# Design review: a minibinder against a Pseudomonas amygdali HEPN domain protein

The target was a HEPN domain-containing protein from Pseudomonas amygdali, possibly a single domain of it. The site was helical, with a hydrophobic patch bordered by polar and charged side chains.

Target sequence: MLGASLELRTHLHDKGYDAFGSPVSKASSRFHRFLSFITSSRKIPYPPLKIAQVCSALESLFSTSTSELTHRLSERVAHFLGGTAEVMEGRYQFMKKAYAIRSQVTHGSHIKKLDIDASPVISEGLLDLCREIVFLILRDSTKQAVVYGSNEFIEDYFRKALFR

Starting minibinder, 82 residues: MEAQIKFLIKFAKILKKNEDITDADKEYLKKQIEKLEKLLEKFKKSGGKPDDKFEKTYEKVQKKVVNPPLFKRDGDEEEEKQ

Predicted starting complex, target first:
């Protein structure tokens, strides 16, 4: 009884997607939180706030640390999706734009008029990017392993991506 | 292909449990899960060699699982109406 229970908890902790038995599986909680942030963002009509919520979804998916998220998130999104250097650079720069709006929302300052005006287009582009991420995960077992992986697995995955 | 269909069923079940989706979205997902379970059985009965239309049908259901429950409407709903 105890040996089987311990073995099951160890196995479930490492799987990431088990949904249950394990009272605390950090890896499965990460992808599930991503999905929860996306579904809740559907209820947000104001584009700057929707951008902030969707940025939080991407942080849930790719961040393993509570600090220094801005530059690393933009890099991780670009590397996860991949493509030519030009495509990846474009996605990196797009993510930086989205995160700049999230930063204004988070700090409670007024949001610049130009950023408010741009936010509907940026919001739709950010959701399109998330849709692409979801389809990639559904079709690619390597990407599934990343989003269900331990923090160590995710850090190793993105560390290796830097040396391309 | 069999592993992809199984994973999509799991994904749809996770979305169905999500507290932020509506009862209508849950019922919609129930229907898509039923379609996926039928597609999985069809794939198994074919010995992994389904007919030429199988992949297109699977891709339509995959889009229906993702787009309405997670993302607002785009062009994908127009295919359903036809």

The binder's first helix laid F7, L8, F11 and I14 against the target, while its third contributed V66, L70 and F71. Its N18, D20 and D25 met the target's polar stretch from T39 to K43.

Every structure and every effect on binding described here was computed, not measured. Each step mutated the best design so far, called the reference, and was judged against it.

## 1. K10M

K10, in the binder's first helix, had no steady target contact. Following K10M, the binder was predicted to bind about as strongly as before. Methionine reached target Y148 and binder Q62 picked up target L138, but this extra packing apparently added little. The reference stood.

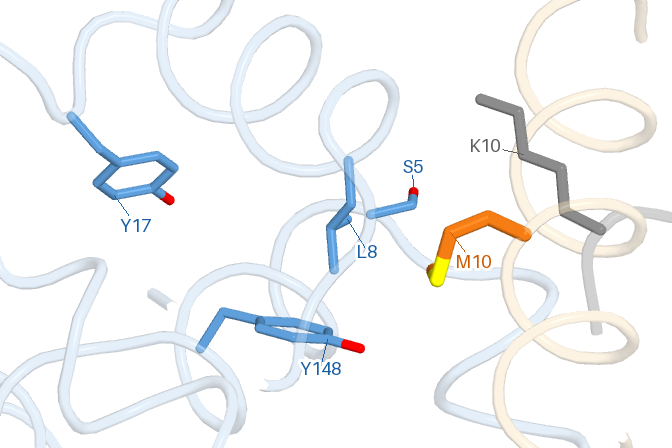
K10M near target Y17 and Y148, with the old side chain gray, the new one orange and target residues blue. In every panel, a dashed line is a polar contact in that particular model; the text follows the consensus of the predictions, so the two can differ.

## 2. D20N

Binder loop residue D20 lay against target T39 and S40 and formed a salt bridge with K43. The D20N variant was modelled as a stronger binder and became the reference. Asparagine hydrogen-bonded to target T39 and K43. An amide can both donate and accept hydrogen bonds, which may have suited this polar edge better than a charge.

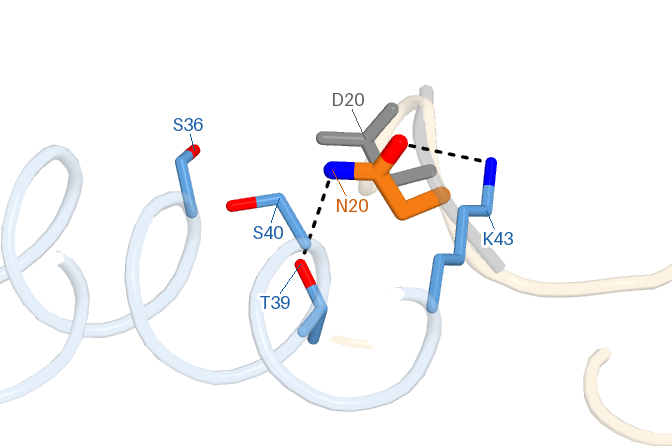
D20N with target S36, T39, S40 and K43.

## 3. F71L

F71, in the binder's third helix, rested on target I38, C130, R131 and V134. With F71L, predicted binding turned sharply downward, and the mutation was dropped. Leucine gained target L127 and a backbone hydrogen bond with R131 but lost V134. In this reference, the ring's reach to V134 may have mattered.

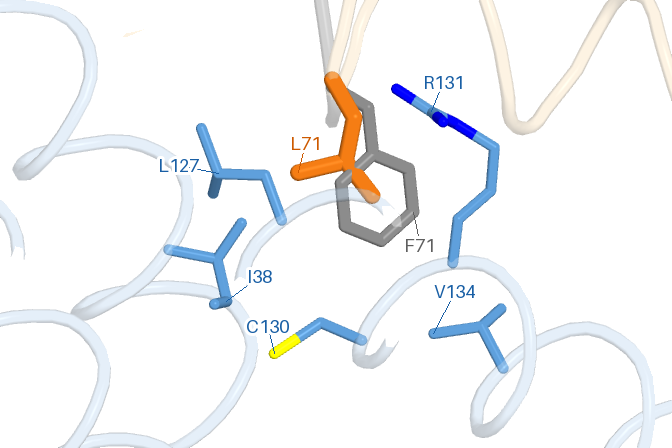
F71L among target I38, L127, C130, R131 and V134.

## 4. F11Y

F11, in the binder's first helix, sat among target F31, L35, V134 and L138. Taking on F11Y meant a large predicted loss of binding, so it was set aside. The variant could not be placed reliably on the target. Tyrosine's hydroxyl probably found neither room nor a partner in this hydrophobic pocket.

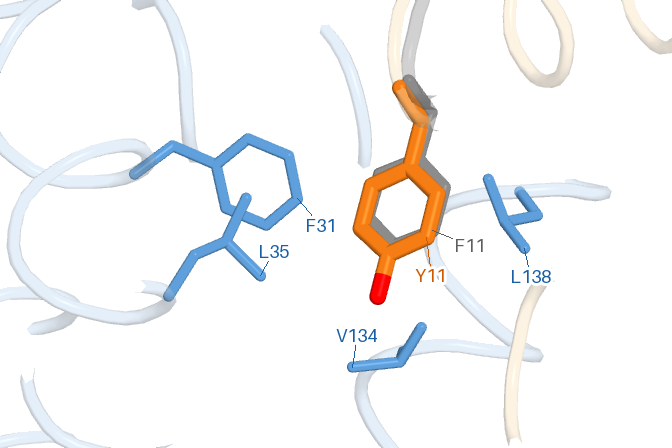
F11Y laid onto the earlier pose, with target F31, L35, V134 and L138.

## 5. Q62Y and K72Y

Q62, in the binder's third helix, contacted target F135, while loop residue K72 grazed target R42. Adding Q62Y and K72Y was expected to make binding much weaker, and neither was kept. Y62 lay against target F135 and hydrogen-bonded to R139, Y72 found no steady partner, and binder K63 lost target F135. These contacts did not explain so large a drop or single out either mutation.

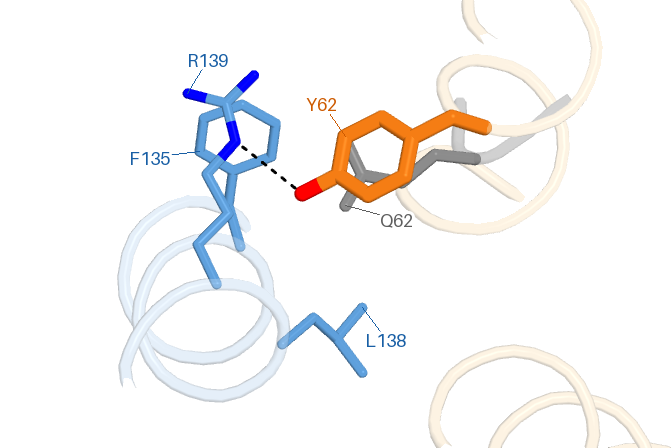
Q62Y with target F135, L138 and R139.

## 6. L8F

L8, in the binder's first helix, touched target L138. L8F put computed binding below the reference and was discarded. The ring reached target R139 as well, and the binder's N67 and L70 gained packing, but its F7 lost target Y148. The added bulk may have disturbed how the first helix sat.

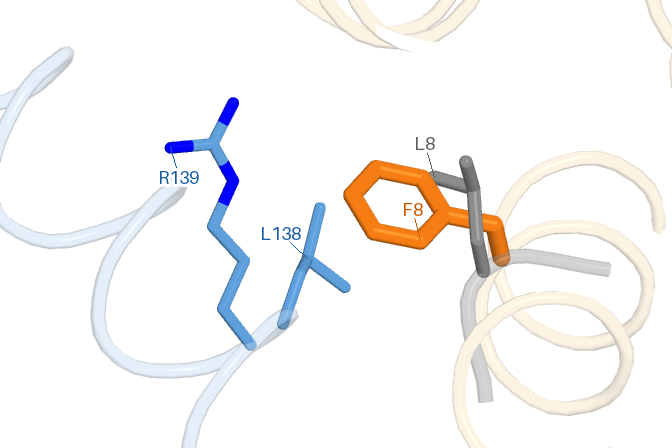
L8F beside target L138 and R139.

## 7. Q62K and R73E

Binder Q62 contacted target F135, and loop residue R73 formed a salt bridge with target E124. Following Q62K and R73E, predicted binding was far weaker, and the reference stood. No dependable bound arrangement emerged. Glutamate could have repelled target E124, and lysine could have repelled target R139, but the two effects were not separated.

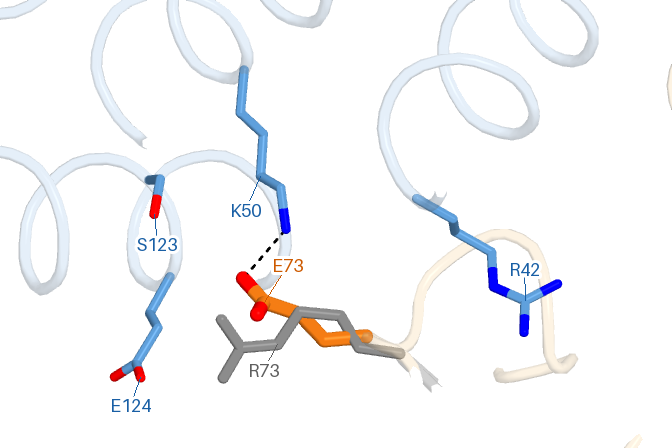
R73E with target R42, K50, S123 and E124.

## 8. F11W

Binder F11 occupied the pocket lined by target F31, L35, V134 and L138. The F11W variant was predicted to be a much weaker binder and was dropped. Its position on the target was uncertain. Tryptophan is largely nonpolar, so the likely problem was size.

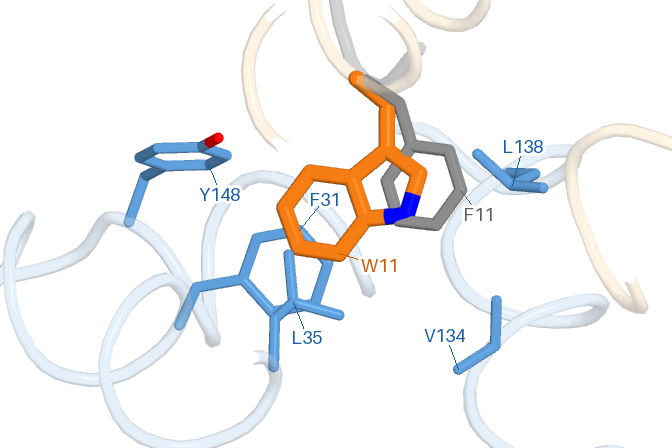
F11W laid onto the earlier pose, with target F31, L35, V134, L138 and Y148.

## 9. N67D

N67, in the binder's third helix, hydrogen-bonded to target R131. With N67D, the predicted direction for binding was upward, and it joined D20N in the reference. Aspartate formed a salt bridge with that arginine, probably strengthening the existing contact by adding a complementary charge with little change in shape.

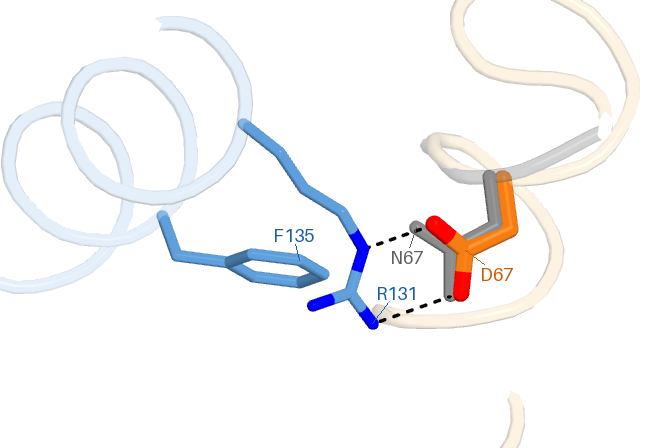
N67D with target R131 and F135, the old binder laid onto the new pose.

## 10. Q4R and K72G

Binder Q4 lay against target R139 and hydrogen-bonded to its backbone, while binder K72 placed a positive charge near target R42. Taking on Q4R and K72G brought a predicted improvement in binding, and both were carried forward. R4 only brushed target L138 and R139, and G72 only brushed R42. Binder R73 gained a salt bridge with target E124, while binder F71 lost target V134. Relieving repulsion or loosening the loop may have helped, but neither mutation was tested alone.

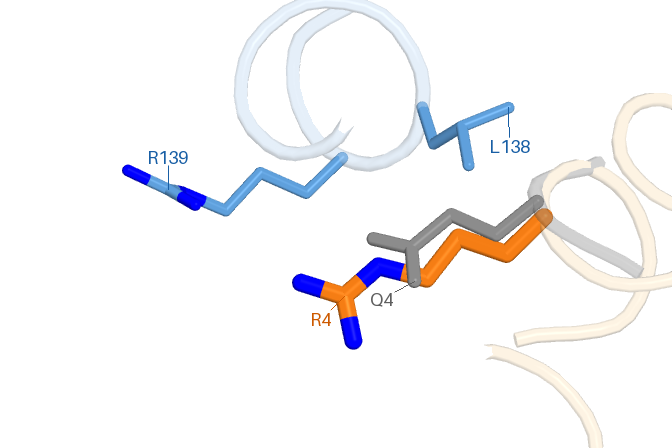
Q4R near target L138 and R139.

## 11. T22P and F71L

Binder loop residue T22 had no lasting target contact, and F71 now touched target I38, L127, C130 and R131. Adding T22P and F71L was expected to leave binding about the same, so the reference stood. Proline met target R42, while leucine retained only R131. Binder K63 lost target F135, and binder P68 lost its backbone hydrogen bond with target R42. This pair could not show whether proline offset those losses.

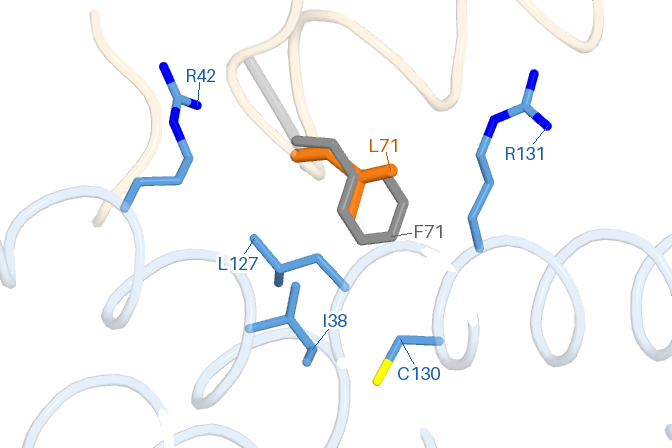
F71L with target I38, R42, L127, C130 and R131.

## 12. I14R and Y28S

I14, in the binder's first helix, leaned on target H32, while Y28, in its second, made no steady target contact. I14R with Y28S left computed binding far below the reference, and both were discarded. The complex could not be modelled with confidence. Arginine may have disrupted the interface, or losing tyrosine may have loosened the binder's fold.

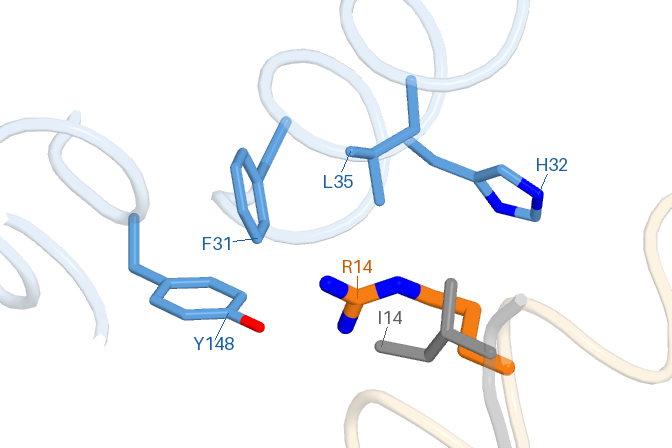
I14R laid onto the earlier pose, with target F31, H32, L35 and Y148.

## 13. F7E

F7, in the binder's first helix, covered target I137, L138, Q144 and Y148. Following F7E, the binder was predicted to bind more weakly, and the mutation was dropped. Glutamate kept only target Q144, and binder K63 lost target F135. A charged side chain was probably a poor cover for this mostly nonpolar surface.

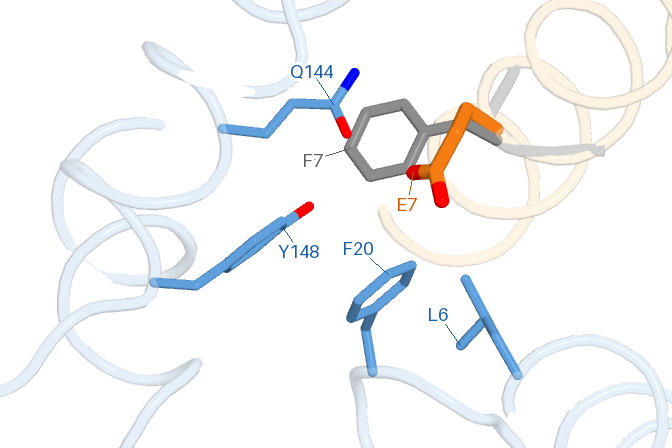
F7E with target L6, F20, Q144 and Y148, the old binder laid onto the new pose.

## 14. I14R

Binder I14, which touched target H32, was now mutated alone. The I14R variant was modelled as a far weaker binder and was not kept. Again no reliable placement emerged, so Y28S was not needed for the drop in step 12. A long, charged side chain probably fitted poorly beside the hydrophobic pocket.

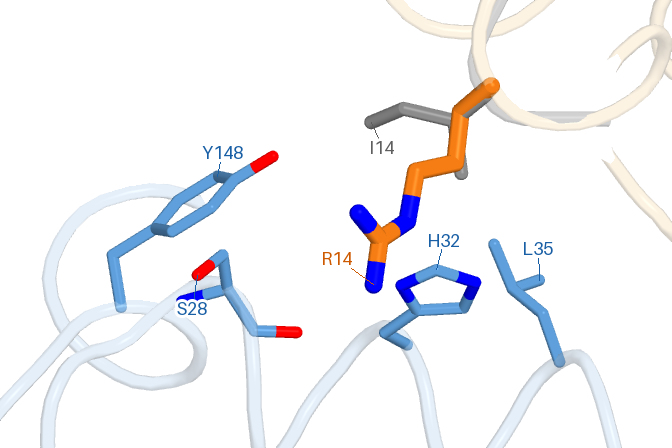
I14R laid onto the earlier pose, with target S28, H32, L35 and Y148.

## 15. R73N

Binder R73 formed salt bridges with target E124 and D128, despite lying near the like-charged R131. With R73N, predicted binding moved downward, and the reference stood. Asparagine held no steady contact. Binder F71 regained target V134, but binder P68 lost its bond to target R42. The acidic pair apparently favored a long, positive partner, consistent with step 7.

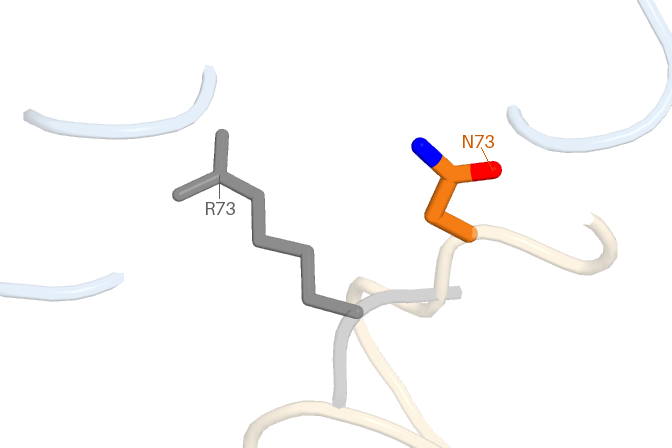
R73N, the old binder laid onto the new pose, with no target residue close enough to draw.

## 16. F71L

Binder F71 contacted target I38, L127, C130 and R131. Taking on F71L alone produced essentially no predicted change in binding, and it was not adopted. Leucine kept only target R131. The binder's K63, P68 and L70 each lost a contact, while its R4 gained a hydrogen bond to the backbone of target R139.

T22P was therefore not needed for leucine to be tolerated. The contrast with step 3 suggested that N67D, Q4R and K72G had collectively reduced reliance on the ring, which no longer reached target V134.

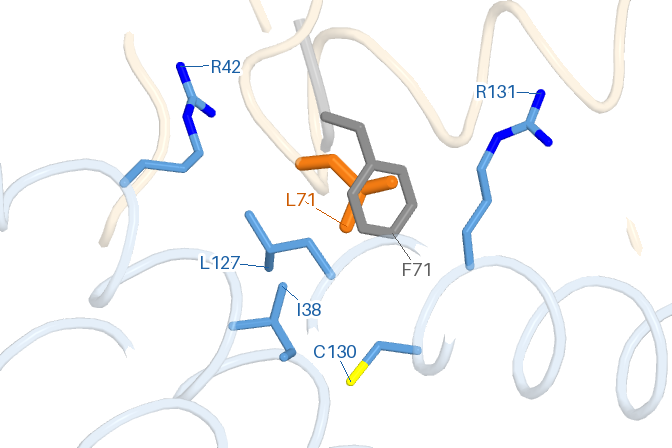
F71L alongside target I38, R42, L127, C130 and R131.

## 17. F11P

Binder F11 still nestled among target F31, L35, V134 and L138. Adding F11P was expected to weaken binding greatly, and it was discarded. Proline touched only target F31, the binder shifted, and its N20, L70 and R73 each lost a contact. Proline probably underfilled the pocket and distorted the helix.

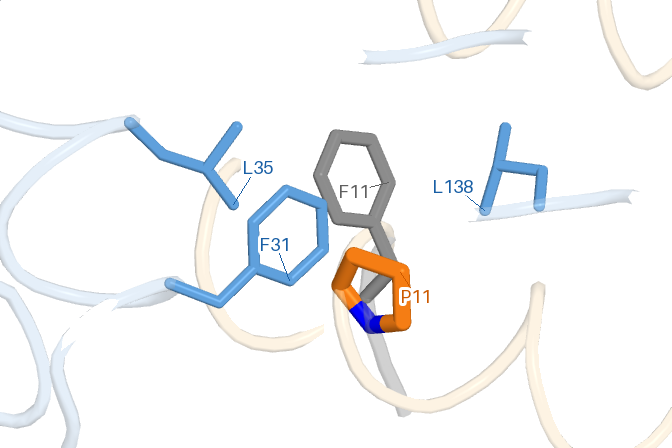
F11P with target F31, L35 and L138, the old binder laid onto the new pose.

## 18. F7M and F11S

Binder F7 and F11 together spanned the target from F31 and L35 to L138 and Y148. F7M with F11S put computed binding far below the reference, and neither was kept. No trustworthy complex emerged. Serine probably left the pocket unfilled, in keeping with the other F11 results, though methionine's share was unknown.

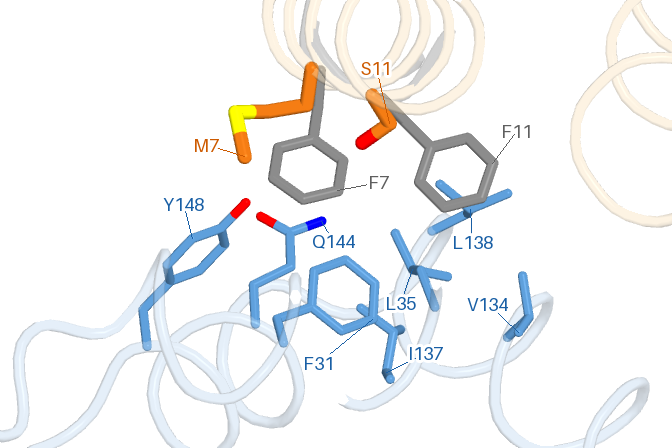
F7M and F11S laid onto the earlier pose, with target F31, L35, V134, I137, L138, Q144 and Y148.

## The final design

The best design came from step 10 and carried Q4R, D20N, N67D and K72G. Its interface was modelled confidently, and it was predicted to bind far better than the start.

Final sequence: MEARIKFLIKFAKILKKNENITDADKEYLKKQIEKLEKLLEKFKKSGGKPDDKFEKTYEKVQKKVVDPPLFGRDGDEEEEKQ

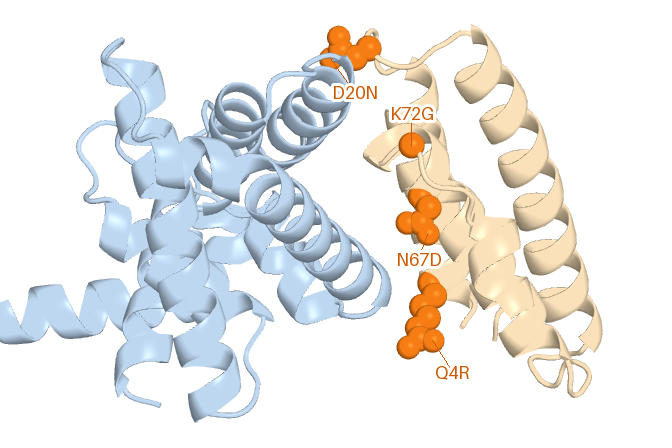
The final complex, with the target pale blue, the binder pale orange and side chains that differ from the start as orange spheres.

## What the predictions favored

The predictions favored a closely fitted hydrophobic center, above all phenylalanine at binder position 11, against target F31, L35, V134 and L138. Larger, more polar or helix-breaking replacements all fared badly. Around it they preferred phenylalanine to glutamate at 7, leucine to phenylalanine at 8, and isoleucine to arginine at 14. Binder V66 and L70 also lay on the patch but went untested. Phenylalanine was the safer choice at 71, where tolerance of leucine depended on the surrounding sequence.

At the rim, they favored a neutral amide at binder position 20 by target T39, an acid at 67 facing target R131, and arginine at 73 facing target E124 and D128. Arginine at 4 and glycine at 72 were supported only as a pair, and both pairs that replaced Q62 fared badly. The main things to avoid were charge on the hydrophobic patch, extra bulk at 8 or 11, and removing the positive charge at 73.